Interviewer: A tyrosine stands out at this site, lined up along a helix with a leucine and another tyrosine. The target is an NB-ARC and TPR domain protein from leotiomyceta, or perhaps one domain of it.

Target: MAEAEAMYRRALEGYEKAWGPEHTSTLNTINNLGSLYSSQGKMAEAEAMYRRALEGYEKAQDGRSGSHVSTGVGRL

Starting antibody Fv, numbered sequentially along each chain: VH: QVQLQQSGAELVRPGTSVKMSCKAAGYTFTSLEMGWIKQRPGHGLEWIGDINPGNGETNYNEKFKVKATLTADTSSVTAYMQLSSLTSEDSAIYYCTRGRGYRPIYWGQGTLVTVSA VL: DIVMTQSPSSLAMSVGQKVTLSCKSSQSLLLGKNSPGALAWYQQKPGQSPKMLVYFTILRESGVPDRFIGSGSGTDFTLTISSVQAEDLADYFCQQDYTGPPTFGAGTKLELK

Predicted structure:
């Protein structure tokens, strides 16, 4: 348990530094931390991770090309 | 505080057009997309489309692409939806919305459209 | 388009009872491995506009009481009201925000016995 958390935190730090907070590997690691905290009954920490993951997914979608020119206006 | 004020109820004849408005306040109008949603009793909620008021770009549900036209006027801080070739199936309450991504968080009070011969 | 199927269509309950509302999507709403699904729940009281209660399957919107509990994964989602209050009498809609066009379920009407 404590070893898994430490592993995910090290991975998160590395992925965020290498590719930023919106990269798929960074977001997957955030979700893994959320799931871990949830399994431990640490619901406040789990929710904080999931809110962070959702914001990252929304920001990554806003940055993709398509029918919308995304400039951070809260679309896709 | 975010406020979306919609135009009043419309009683219209089949085959005509109607244009309704949604005036925004309490946020930067051009920073977020304005969405539109149809509600009929027994049919739930249907997303019509949205508009980016900053650049005028629109995104439509294919079901409504011919039916609805979305526009925005930044000087009056108002978004518009025009419905064309009205039929009884267009009788509904229409909401303008603001939210994050596809999630409507703030809703106007709704504009009732009744299409009657 | 992703089809959202809600059940039951209506439900009559007494104050204090536990209520479970079901929503199923025609495809997975997961944004990534181990993520919650991109699924929101809305409450609509008579004569009012819808109000978001829950998003990302489990996250309560600010000011929403703790008795509203979202759960589920993939394609099967649940909104639980742990102890129904009189003010909870409304229509409830689920909505996917996974991909465009966003789609809603047909709703569940919650009535007081």
């Amino acid at each position: 348990m404590a070893e898994a958390e430490a592993m995910y935190r090290r991975a998160l730090e590395g992925y965020e530094k290498a590719w930023g907070p919106e990269h798929t590997s960074t977001l997957n690691t955030i979700n893994n931390l959320g799931s871990l905290y949830s399994s431990q009954g640490k619901m406040a920490e789990a929710e904080a991770m999931y809110r962070r993951a959702l914001e990252g997914y929304e920001k990554a979608q806003d940055g993709r090309s398509g029918s919308h020119v995304s400039t951070g206006v809260g679309r896709l | 505080q975010v406020q979306l004020q919609q135009s009043g109820a419309e009683l219209v004849r089949p085959g005509t057009s109607v244009k309704m408005s949604c005036k925004a306040a309490g946020y930067t109008f051009t920073s977020l997309e304005m969405g539109w949603i149809k509600q009929r009793p027994g049919h739930g909620l249907e997303w019509i489309g949205d508009i980016n008021p900053g650049n005028g770009e629109t995104n439509y549900n294919e079901k409504f692409k011919v039916k609805a036209t979305l526009t925005a006027d930044t000087s009056s801080v108002t978004a518009y939806m025009q419905l064309s070739s009205l039929t009884s199936e267009d009788s509904a309450i229409y909401y303008c919305t603001r939210g994050r991504g596809y999630r409507p968080i703030y809703w106007g009070q709704g504009t009732l459209v009744t299409v009657s011969a | 388009d992703i089809v959202m199927t809600q059940s039951p269509s209506s439900l009559a309950m007494s104050v204090g009872q536990k209520v479970t509302l079901s929503c199923k999507s025609s495809q997975s709403l997961l944004l990534g491995k181990n993520s919650p699904g991109a699924l929101a729940w809305y409450q609509q009281k008579p004569g009012q506009s819808p109000k978001m209660l829950v998003y990302f399957t489990i996250l309560r919107e600010s000011g929403v009481p703790d008795r509203f509990i979202g759960s589920g994964s993939g394609t099967d989602f649940t909104l639980t009201i742990s102890s129904v209050q009189a003010e909870d009498l409304a229509d409830y809609f689920c909505q996917q925000d996974y991909t465009g066009p966003p789609t809603f379920g047909a709703g569940t009407k919650l009535e007081l016995k």

Designer: That is target Tyr50, which forms a hydrophobic stripe with Leu54 and Tyr57. The complexes here are models, so every binding outcome is a prediction, not a measurement.

Interviewer: Should I expect heavy-chain S31R with light-chain K33R/N34M to boost binding?

Designer: Ser31 has no steady contact, Lys33 grazes target Asn28 and Asn31, and Asn34 hydrogen-bonds to target Asn32. No, expect a decline. The model cannot place this variant reliably. Methionine cannot make asparagine's hydrogen bond, which may contribute.

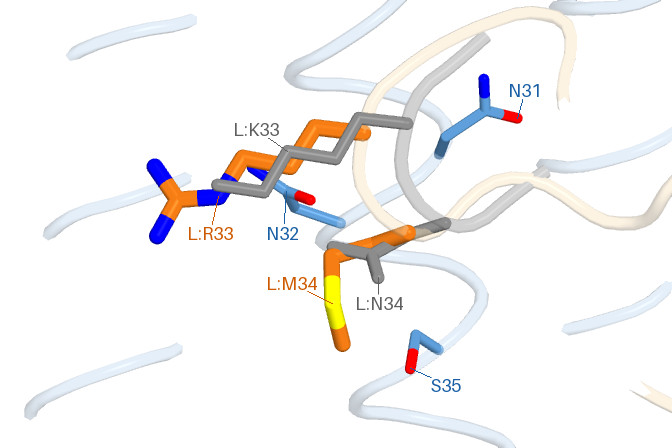
Light-chain K33R/N34M near target Asn31, Asn32 and Ser35, with old side chains gray, new ones orange and target residues blue. Only one of the repeated predictions is pictured each time, with dashes for its possible hydrogen bonds; the text follows the consensus of the predictions, so the two can differ.

Interviewer: Where does heavy-chain T30V with light-chain F56P stand relative to the running best?

Designer: Thr30 makes no lasting contact, while Phe56, in CDR-L2, lies across target Tyr50, Leu54 and Tyr57. The prediction puts it behind, with no dependable pose. Proline probably cannot cover the stripe as a phenyl ring does.

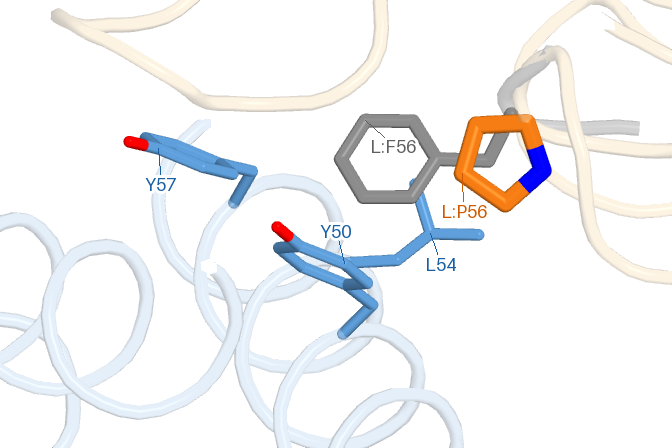
Light-chain F56P, overlaid on the earlier pose, with target Tyr50, Leu54 and Tyr57.

Interviewer: Should heavy-chain N59T with light-chain L59K be considered a gain-of-binding variant?

Designer: Asn59 brushes target His68, and Leu59 rests against target Glu47, Tyr50 and Arg51. No, it is predicted to lose binding, and its placement is uncertain. A charge may be a poor exchange for leucine's nonpolar packing.

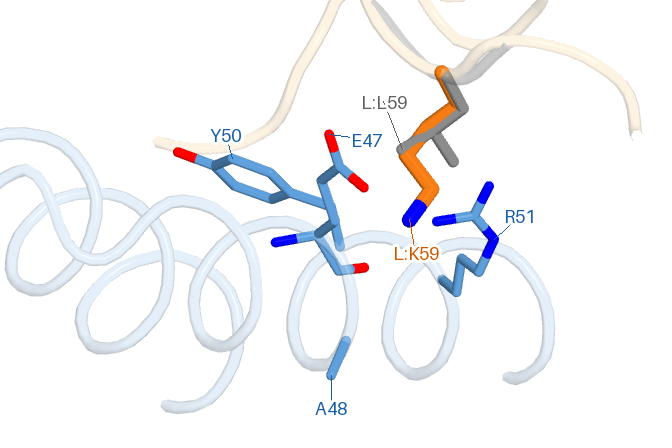
Light-chain L59K, overlaid on the earlier pose, with target Glu47, Tyr50 and Arg51.

Interviewer: After heavy-chain R103A with light-chain L59E, how well does it bind?

Designer: Arg103, in CDR-H3, forms a salt bridge with target Glu58, and Leu59 packs as before. Less well, the model predicts, and no clear pose emerges. Alanine cannot form that bridge, and neither charge has helped at light-chain 59, though neither comes alone.

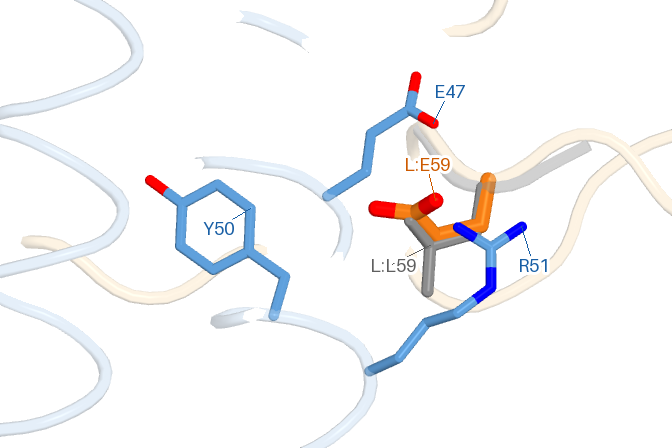
Light-chain L59E, overlaid on the earlier pose, with target Glu47, Tyr50 and Arg51.

Interviewer: If light-chain S35I/F56L were the only difference, would binding remain the same?

Designer: Ser35 skims target Asn31 and Tyr57, and Phe56 spans the stripe. No, predicted binding decreases, with no trustworthy pose. Leucine keeps the hydrophobicity, so the flat aromatic shape may matter too.

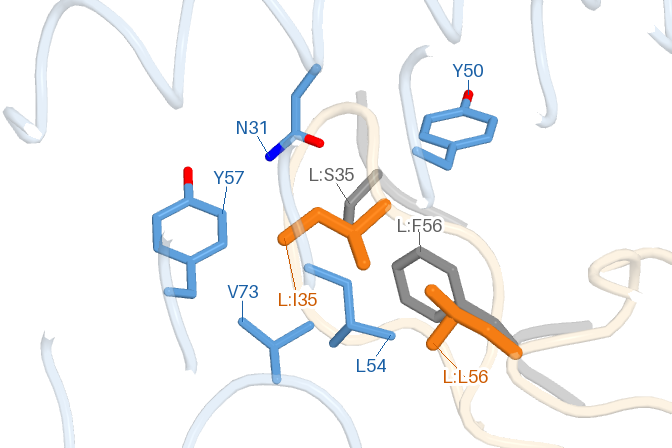
Light-chain S35I/F56L with target Asn31, Tyr50, Leu54 and Tyr57.

Interviewer: Were the binder to carry heavy-chain E57D with light-chain D97H/P101S, how would it fare?

Designer: Glu57 grazes target Ser67 and His68, while the two CDR-L3 residues have no steady partners. It is expected to do better, and becomes the running best. Asp57 holds no contact, His97 brushes target Leu54, and Ser101 brushes target Gly74. The pose shifts, bringing heavy-chain Tyr102 and Pro104 against target Gly74 and Val73, while light-chain Arg60 loses a backbone hydrogen bond with target Arg51. The repositioning may explain the gain.

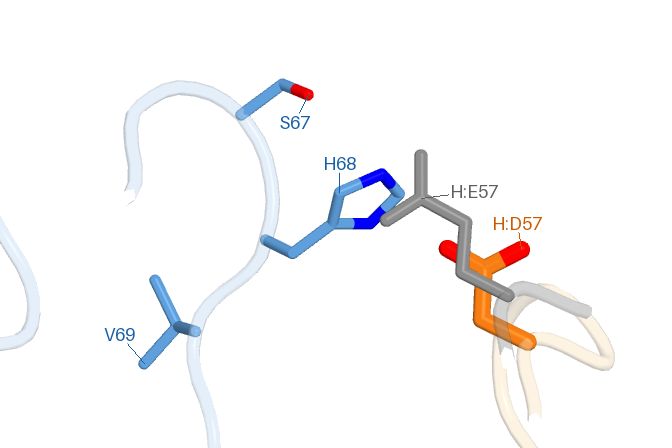
Heavy-chain E57D with target Ser67, His68 and Val69.

Interviewer: Should I expect heavy-chain T97D/R100P to boost binding?

Designer: Thr97 skims target Val73. Arg100 has a salt bridge with target Glu58 and a backbone hydrogen bond with target Thr71. No, expect little change, so neither is kept. Asp97 loses contact and Pro100 only grazes Glu58. The binder shifts, losing the heavy-chain Tyr102 and Pro104 packing, while light-chain His97 settles against target Leu54, perhaps compensating.

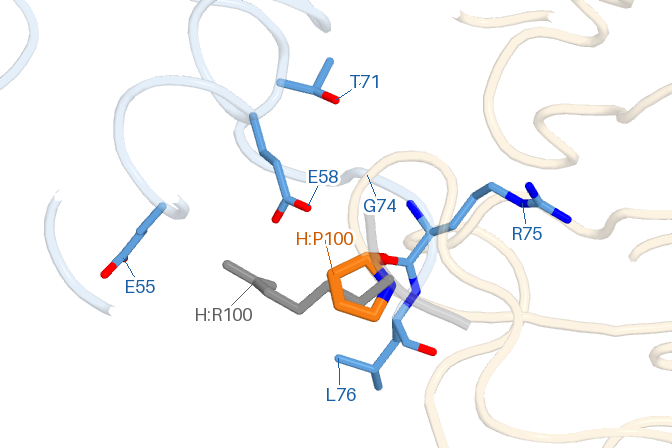
Heavy-chain R100P with target Glu58 and Thr71.

Interviewer: Where does heavy-chain G35P/T97D stand against the running best?

Designer: Both original residues lightly touch target Val73. It is predicted to be level, and is not kept. Neither replacement holds a contact, and a shift again removes the packing against target Val73 and Gly74, suggesting that it contributes little.

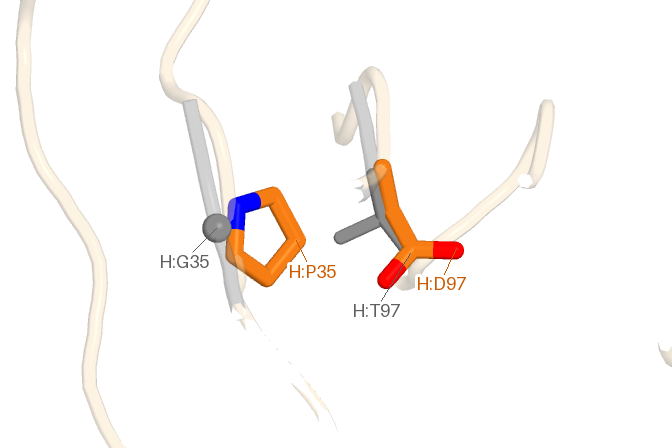
Heavy-chain G35P/T97D, with the old binder overlaid on the new pose and no target residue close enough to draw.

Interviewer: Is heavy-chain E33Y/N52Y a gain-of-binding variant?

Designer: Glu33, in CDR-H1, leans on target Arg75, and Asn52 has no regular partner. Yes, it gains predicted binding and becomes the running best. Tyr33 hydrogen-bonds to target Ser65 and the Gly66 backbone, while Tyr52 makes no steady contact. As the pose shifts, the heavy-chain Gly101 backbone bonds to target Asp62, and the packing against target Val73 and Gly74 goes. Tyrosine's long reach and hydroxyl plausibly suit this polar loop.

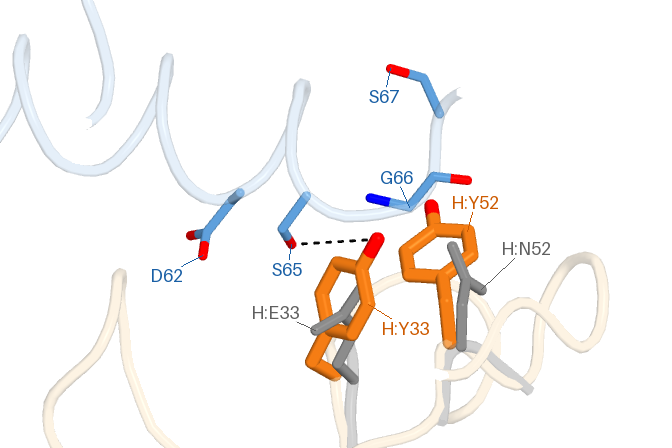
Heavy-chain E33Y/N52Y, with the old binder overlaid on the new pose, near target Asp62, Ser65 and Gly66.

Interviewer: After light-chain F56W/Y98L, how well does it bind?

Designer: Phe56 covers the stripe, and Tyr98 grazes target Gly72. Far less well, by prediction, and the model finds no convincing pose. Tryptophan may be too bulky, which would fit a site that prefers phenylalanine's size and shape.

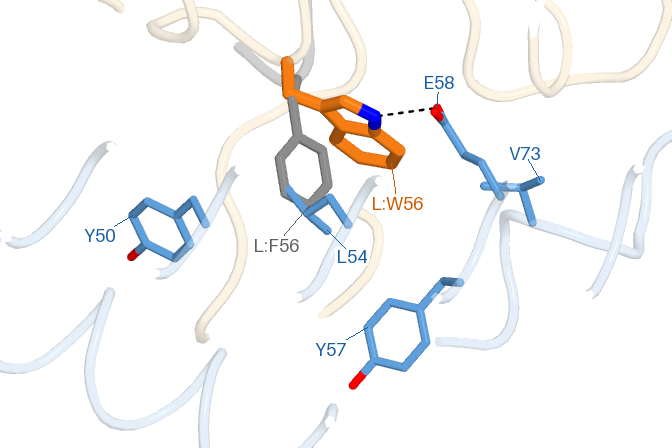
Light-chain F56W with target Tyr50, Leu54 and Tyr57.

Interviewer: With only heavy-chain Y102T and light-chain G100N changed, would binding remain the same?

Designer: Tyr102 packs against target Gln61, and Gly100 has no steady contact. No, predicted binding falls sharply. Both replacements merely brush Gln61. Threonine probably lacks the ring's packing surface, though losing glycine's flexibility could also cost something.

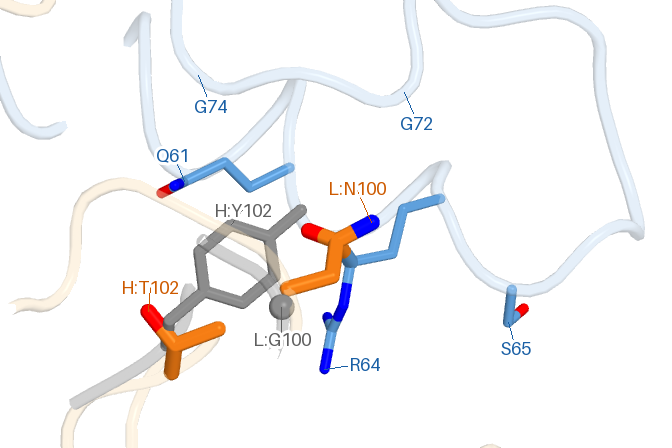
Heavy-chain Y102T and light-chain G100N with target Gln61 and Arg64.

Interviewer: How would a binder carrying heavy-chain Y33M with light-chain F56W fare?

Designer: Tyr33 bonds to target Ser65 and Gly66, and Phe56 sits on the stripe. Far worse is the prediction, with no reliable placement. Methionine has no hydroxyl for those bonds, but F56W also appears in another large decline, so the cost of Y33M is unclear.

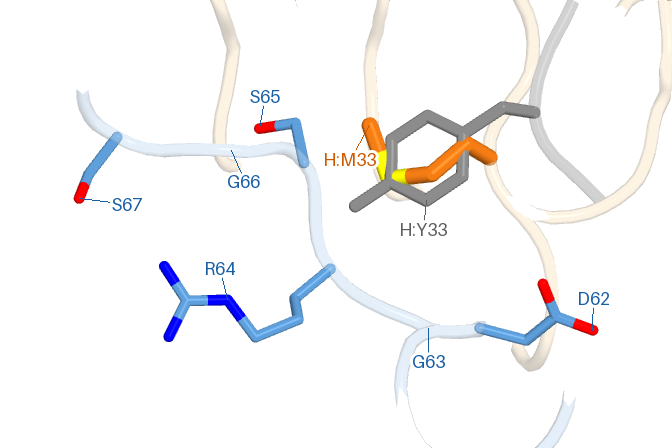
Heavy-chain Y33M with target Asp62, Ser65 and Gly66.

Interviewer: Should I expect heavy-chain P53L/G99M with light-chain P102L to boost binding?

Designer: None of the original residues steadily touches the target. No, expect about the same, so the running best stays. Met99 grazes target Arg64, the leucines make no lasting contact, and heavy-chain Tyr102 gains a backbone hydrogen bond with target Gln61. These positions seem tolerant.

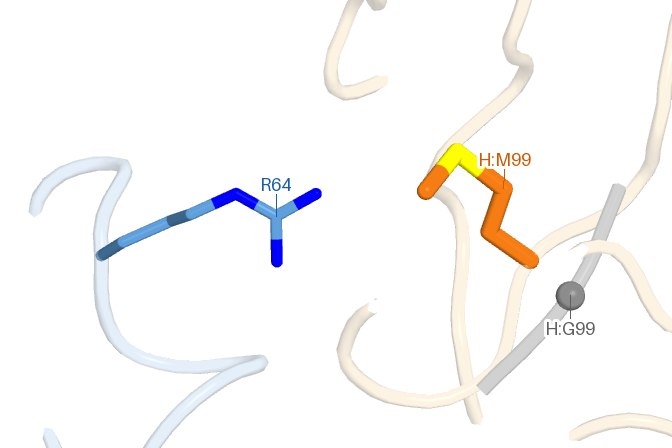
Heavy-chain G99M with target Arg64.

Interviewer: Where does heavy-chain R100E with light-chain Y55E stand?

Designer: Arg100 now only skims target Glu58 and Asp62, while framework Tyr55 packs against target Leu54. It is predicted to fall far behind, its pose unresolved. One glutamate probably meets repulsion from the target's acids, and the other replaces a ring on the hydrophobic stripe.

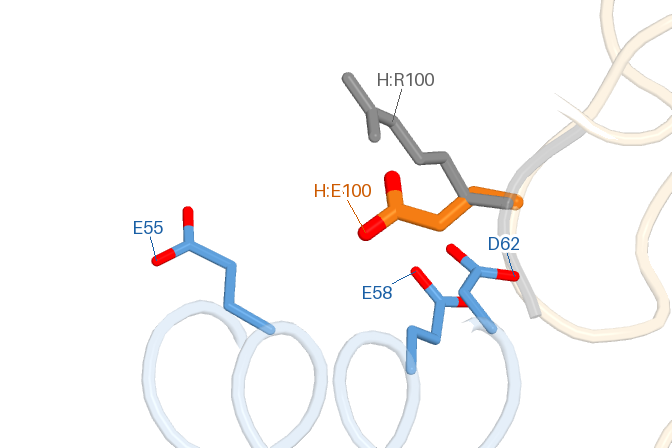
Heavy-chain R100E, overlaid on the earlier pose, with target Glu55, Glu58 and Asp62.

Interviewer: Is heavy-chain L32S with light-chain I58L a gain-of-binding variant?

Designer: Leu32 brushes target Asp62, and Ile58 rests on target Tyr50. Yes, it gains binding in the model and becomes the running best. Ser32 has no steady contact, and Leu58 still packs against Tyr50. Leucine's branching might fit the ring better, but the contacts do not explain the gain.

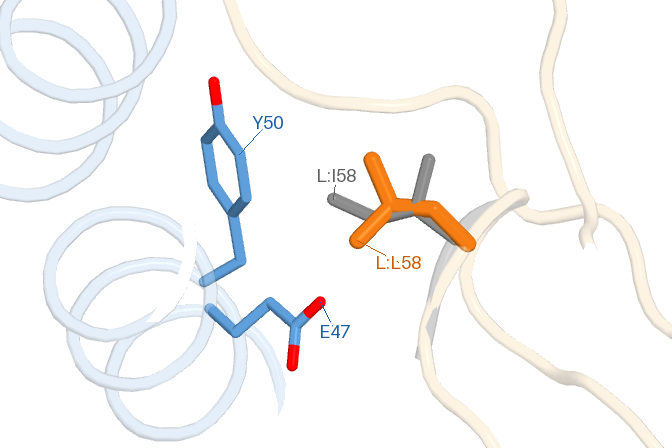
Light-chain I58L with target Glu47 and Tyr50.

Interviewer: After heavy-chain R100I/G101M with light-chain K33Y, how well does it bind?

Designer: Arg100 grazes target Glu58 and Asp62, the Gly101 backbone bonds to Asp62, and Lys33 skims target Asn31 and Asn32. Much less well, the model predicts. Ile100 brushes Glu58, Met101 packs against Glu58 and target Gln61, and light-chain Tyr33 meets target Asn28 and Asn31. The binder shifts toward target Arg75 and Leu76, while heavy-chain Tyr33, Asp50 and Tyr102 all lose target Arg64. Those losses, with the Asp62 bond, probably outweigh the new contacts.

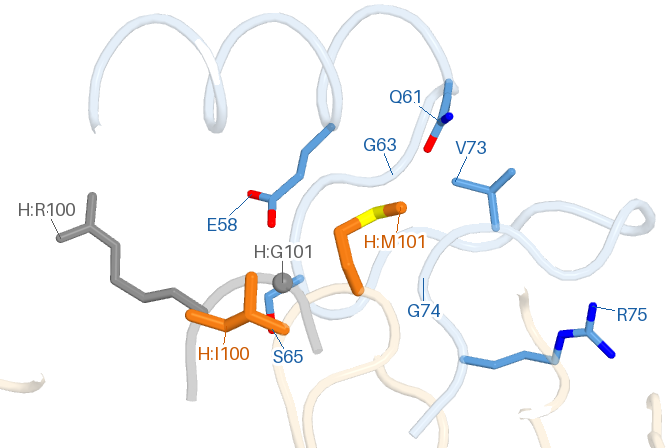
Heavy-chain R100I/G101M with target Glu58 and Gln61.

Interviewer: If heavy-chain Y33L with light-chain L31A/Y55S were the only difference, would binding hold?

Designer: Tyr33 packs against target Asp62 and Arg64 and bonds to target Ser65. Leu31 touches target Tyr57, and Tyr55 touches target Leu54. No, predicted binding drops steeply, and no credible pose remains. Shrinking all three probably weakens the hold on both stripe and loop.

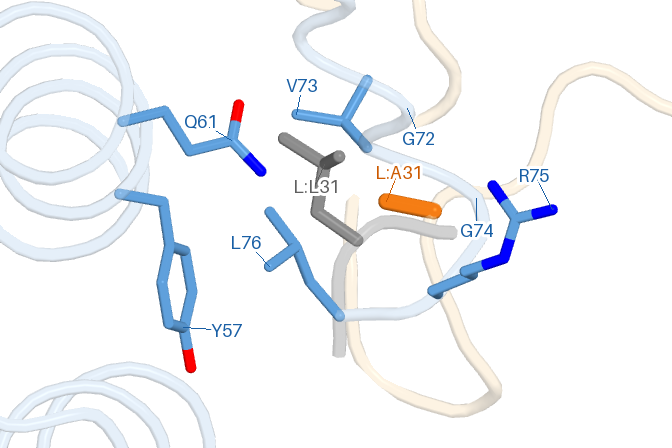
Light-chain L31A with target Tyr57 and Gln61.

Interviewer: How would a binder carrying heavy-chain N55K/G99R fare?

Designer: Asn55 grazes target Ser65, and Gly99 has no steady partner. It is predicted to be on par, and is not kept. Lys55 holds no contact, Arg99 brushes target Gln61 and Asp62, and heavy-chain Arg100 packs against target Glu58. No new salt bridge forms, perhaps explaining why extra charge adds little.

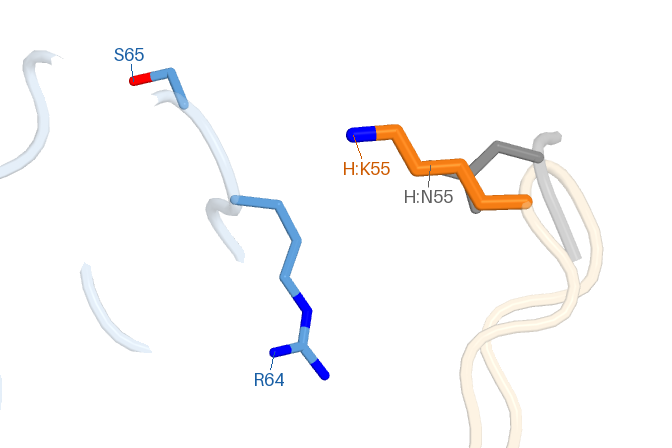
Heavy-chain N55K with target Arg64 and Ser65.

Interviewer: Which design is best overall?

Designer: The one carrying heavy-chain L32S/E33Y/N52Y/E57D and light-chain I58L/D97H/P101S. It is predicted to bind far better than the start, with moderate confidence in its interface.

Its sequence: VH: QVQLQQSGAELVRPGTSVKMSCKAAGYTFTSSYMGWIKQRPGHGLEWIGDIYPGNGDTNYNEKFKVKATLTADTSSVTAYMQLSSLTSEDSAIYYCTRGRGYRPIYWGQGTLVTVSA VL: DIVMTQSPSSLAMSVGQKVTLSCKSSQSLLLGKNSPGALAWYQQKPGQSPKMLVYFTLLRESGVPDRFIGSGSGTDFTLTISSVQAEDLADYFCQQHYTGSPTFGAGTKLELK

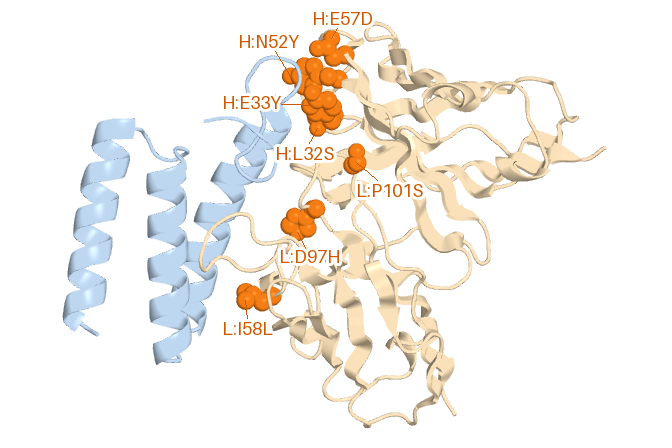
The whole final complex, with the target pale blue, the binder pale orange and side chains that differ from the start as orange spheres.

Interviewer: What does this target want from a binder?

Designer: Replacements come in groups, so individual roles are inferred. The predictions favor nonpolar cover for the target's Tyr50, Leu54 and Tyr57 stripe: light-chain Phe56 at the center, surrounded by Leu31, Pro36, Tyr55 and Leu58. Light-chain Leu59 packs against target Glu47 and Arg51, and light-chain Asn34 hydrogen-bonds to target Asn32.

Further along, they favor complementary charges and rings that can hydrogen-bond. Heavy-chain Arg103 pairs with target Glu58, and heavy-chain Asp50 with target Arg64. Heavy-chain Tyr33 and Tyr102 both pack against Arg64, bonding to target Ser65 and Gln61 respectively, while the heavy-chain Gly101 backbone bonds to target Asp62.

They argue against resizing light-chain Phe56, putting charges at light-chain 55 or 59, placing an acid near target Glu58, shrinking the contact tyrosines, or trading the hold on target Arg64 for contacts with the target's tail.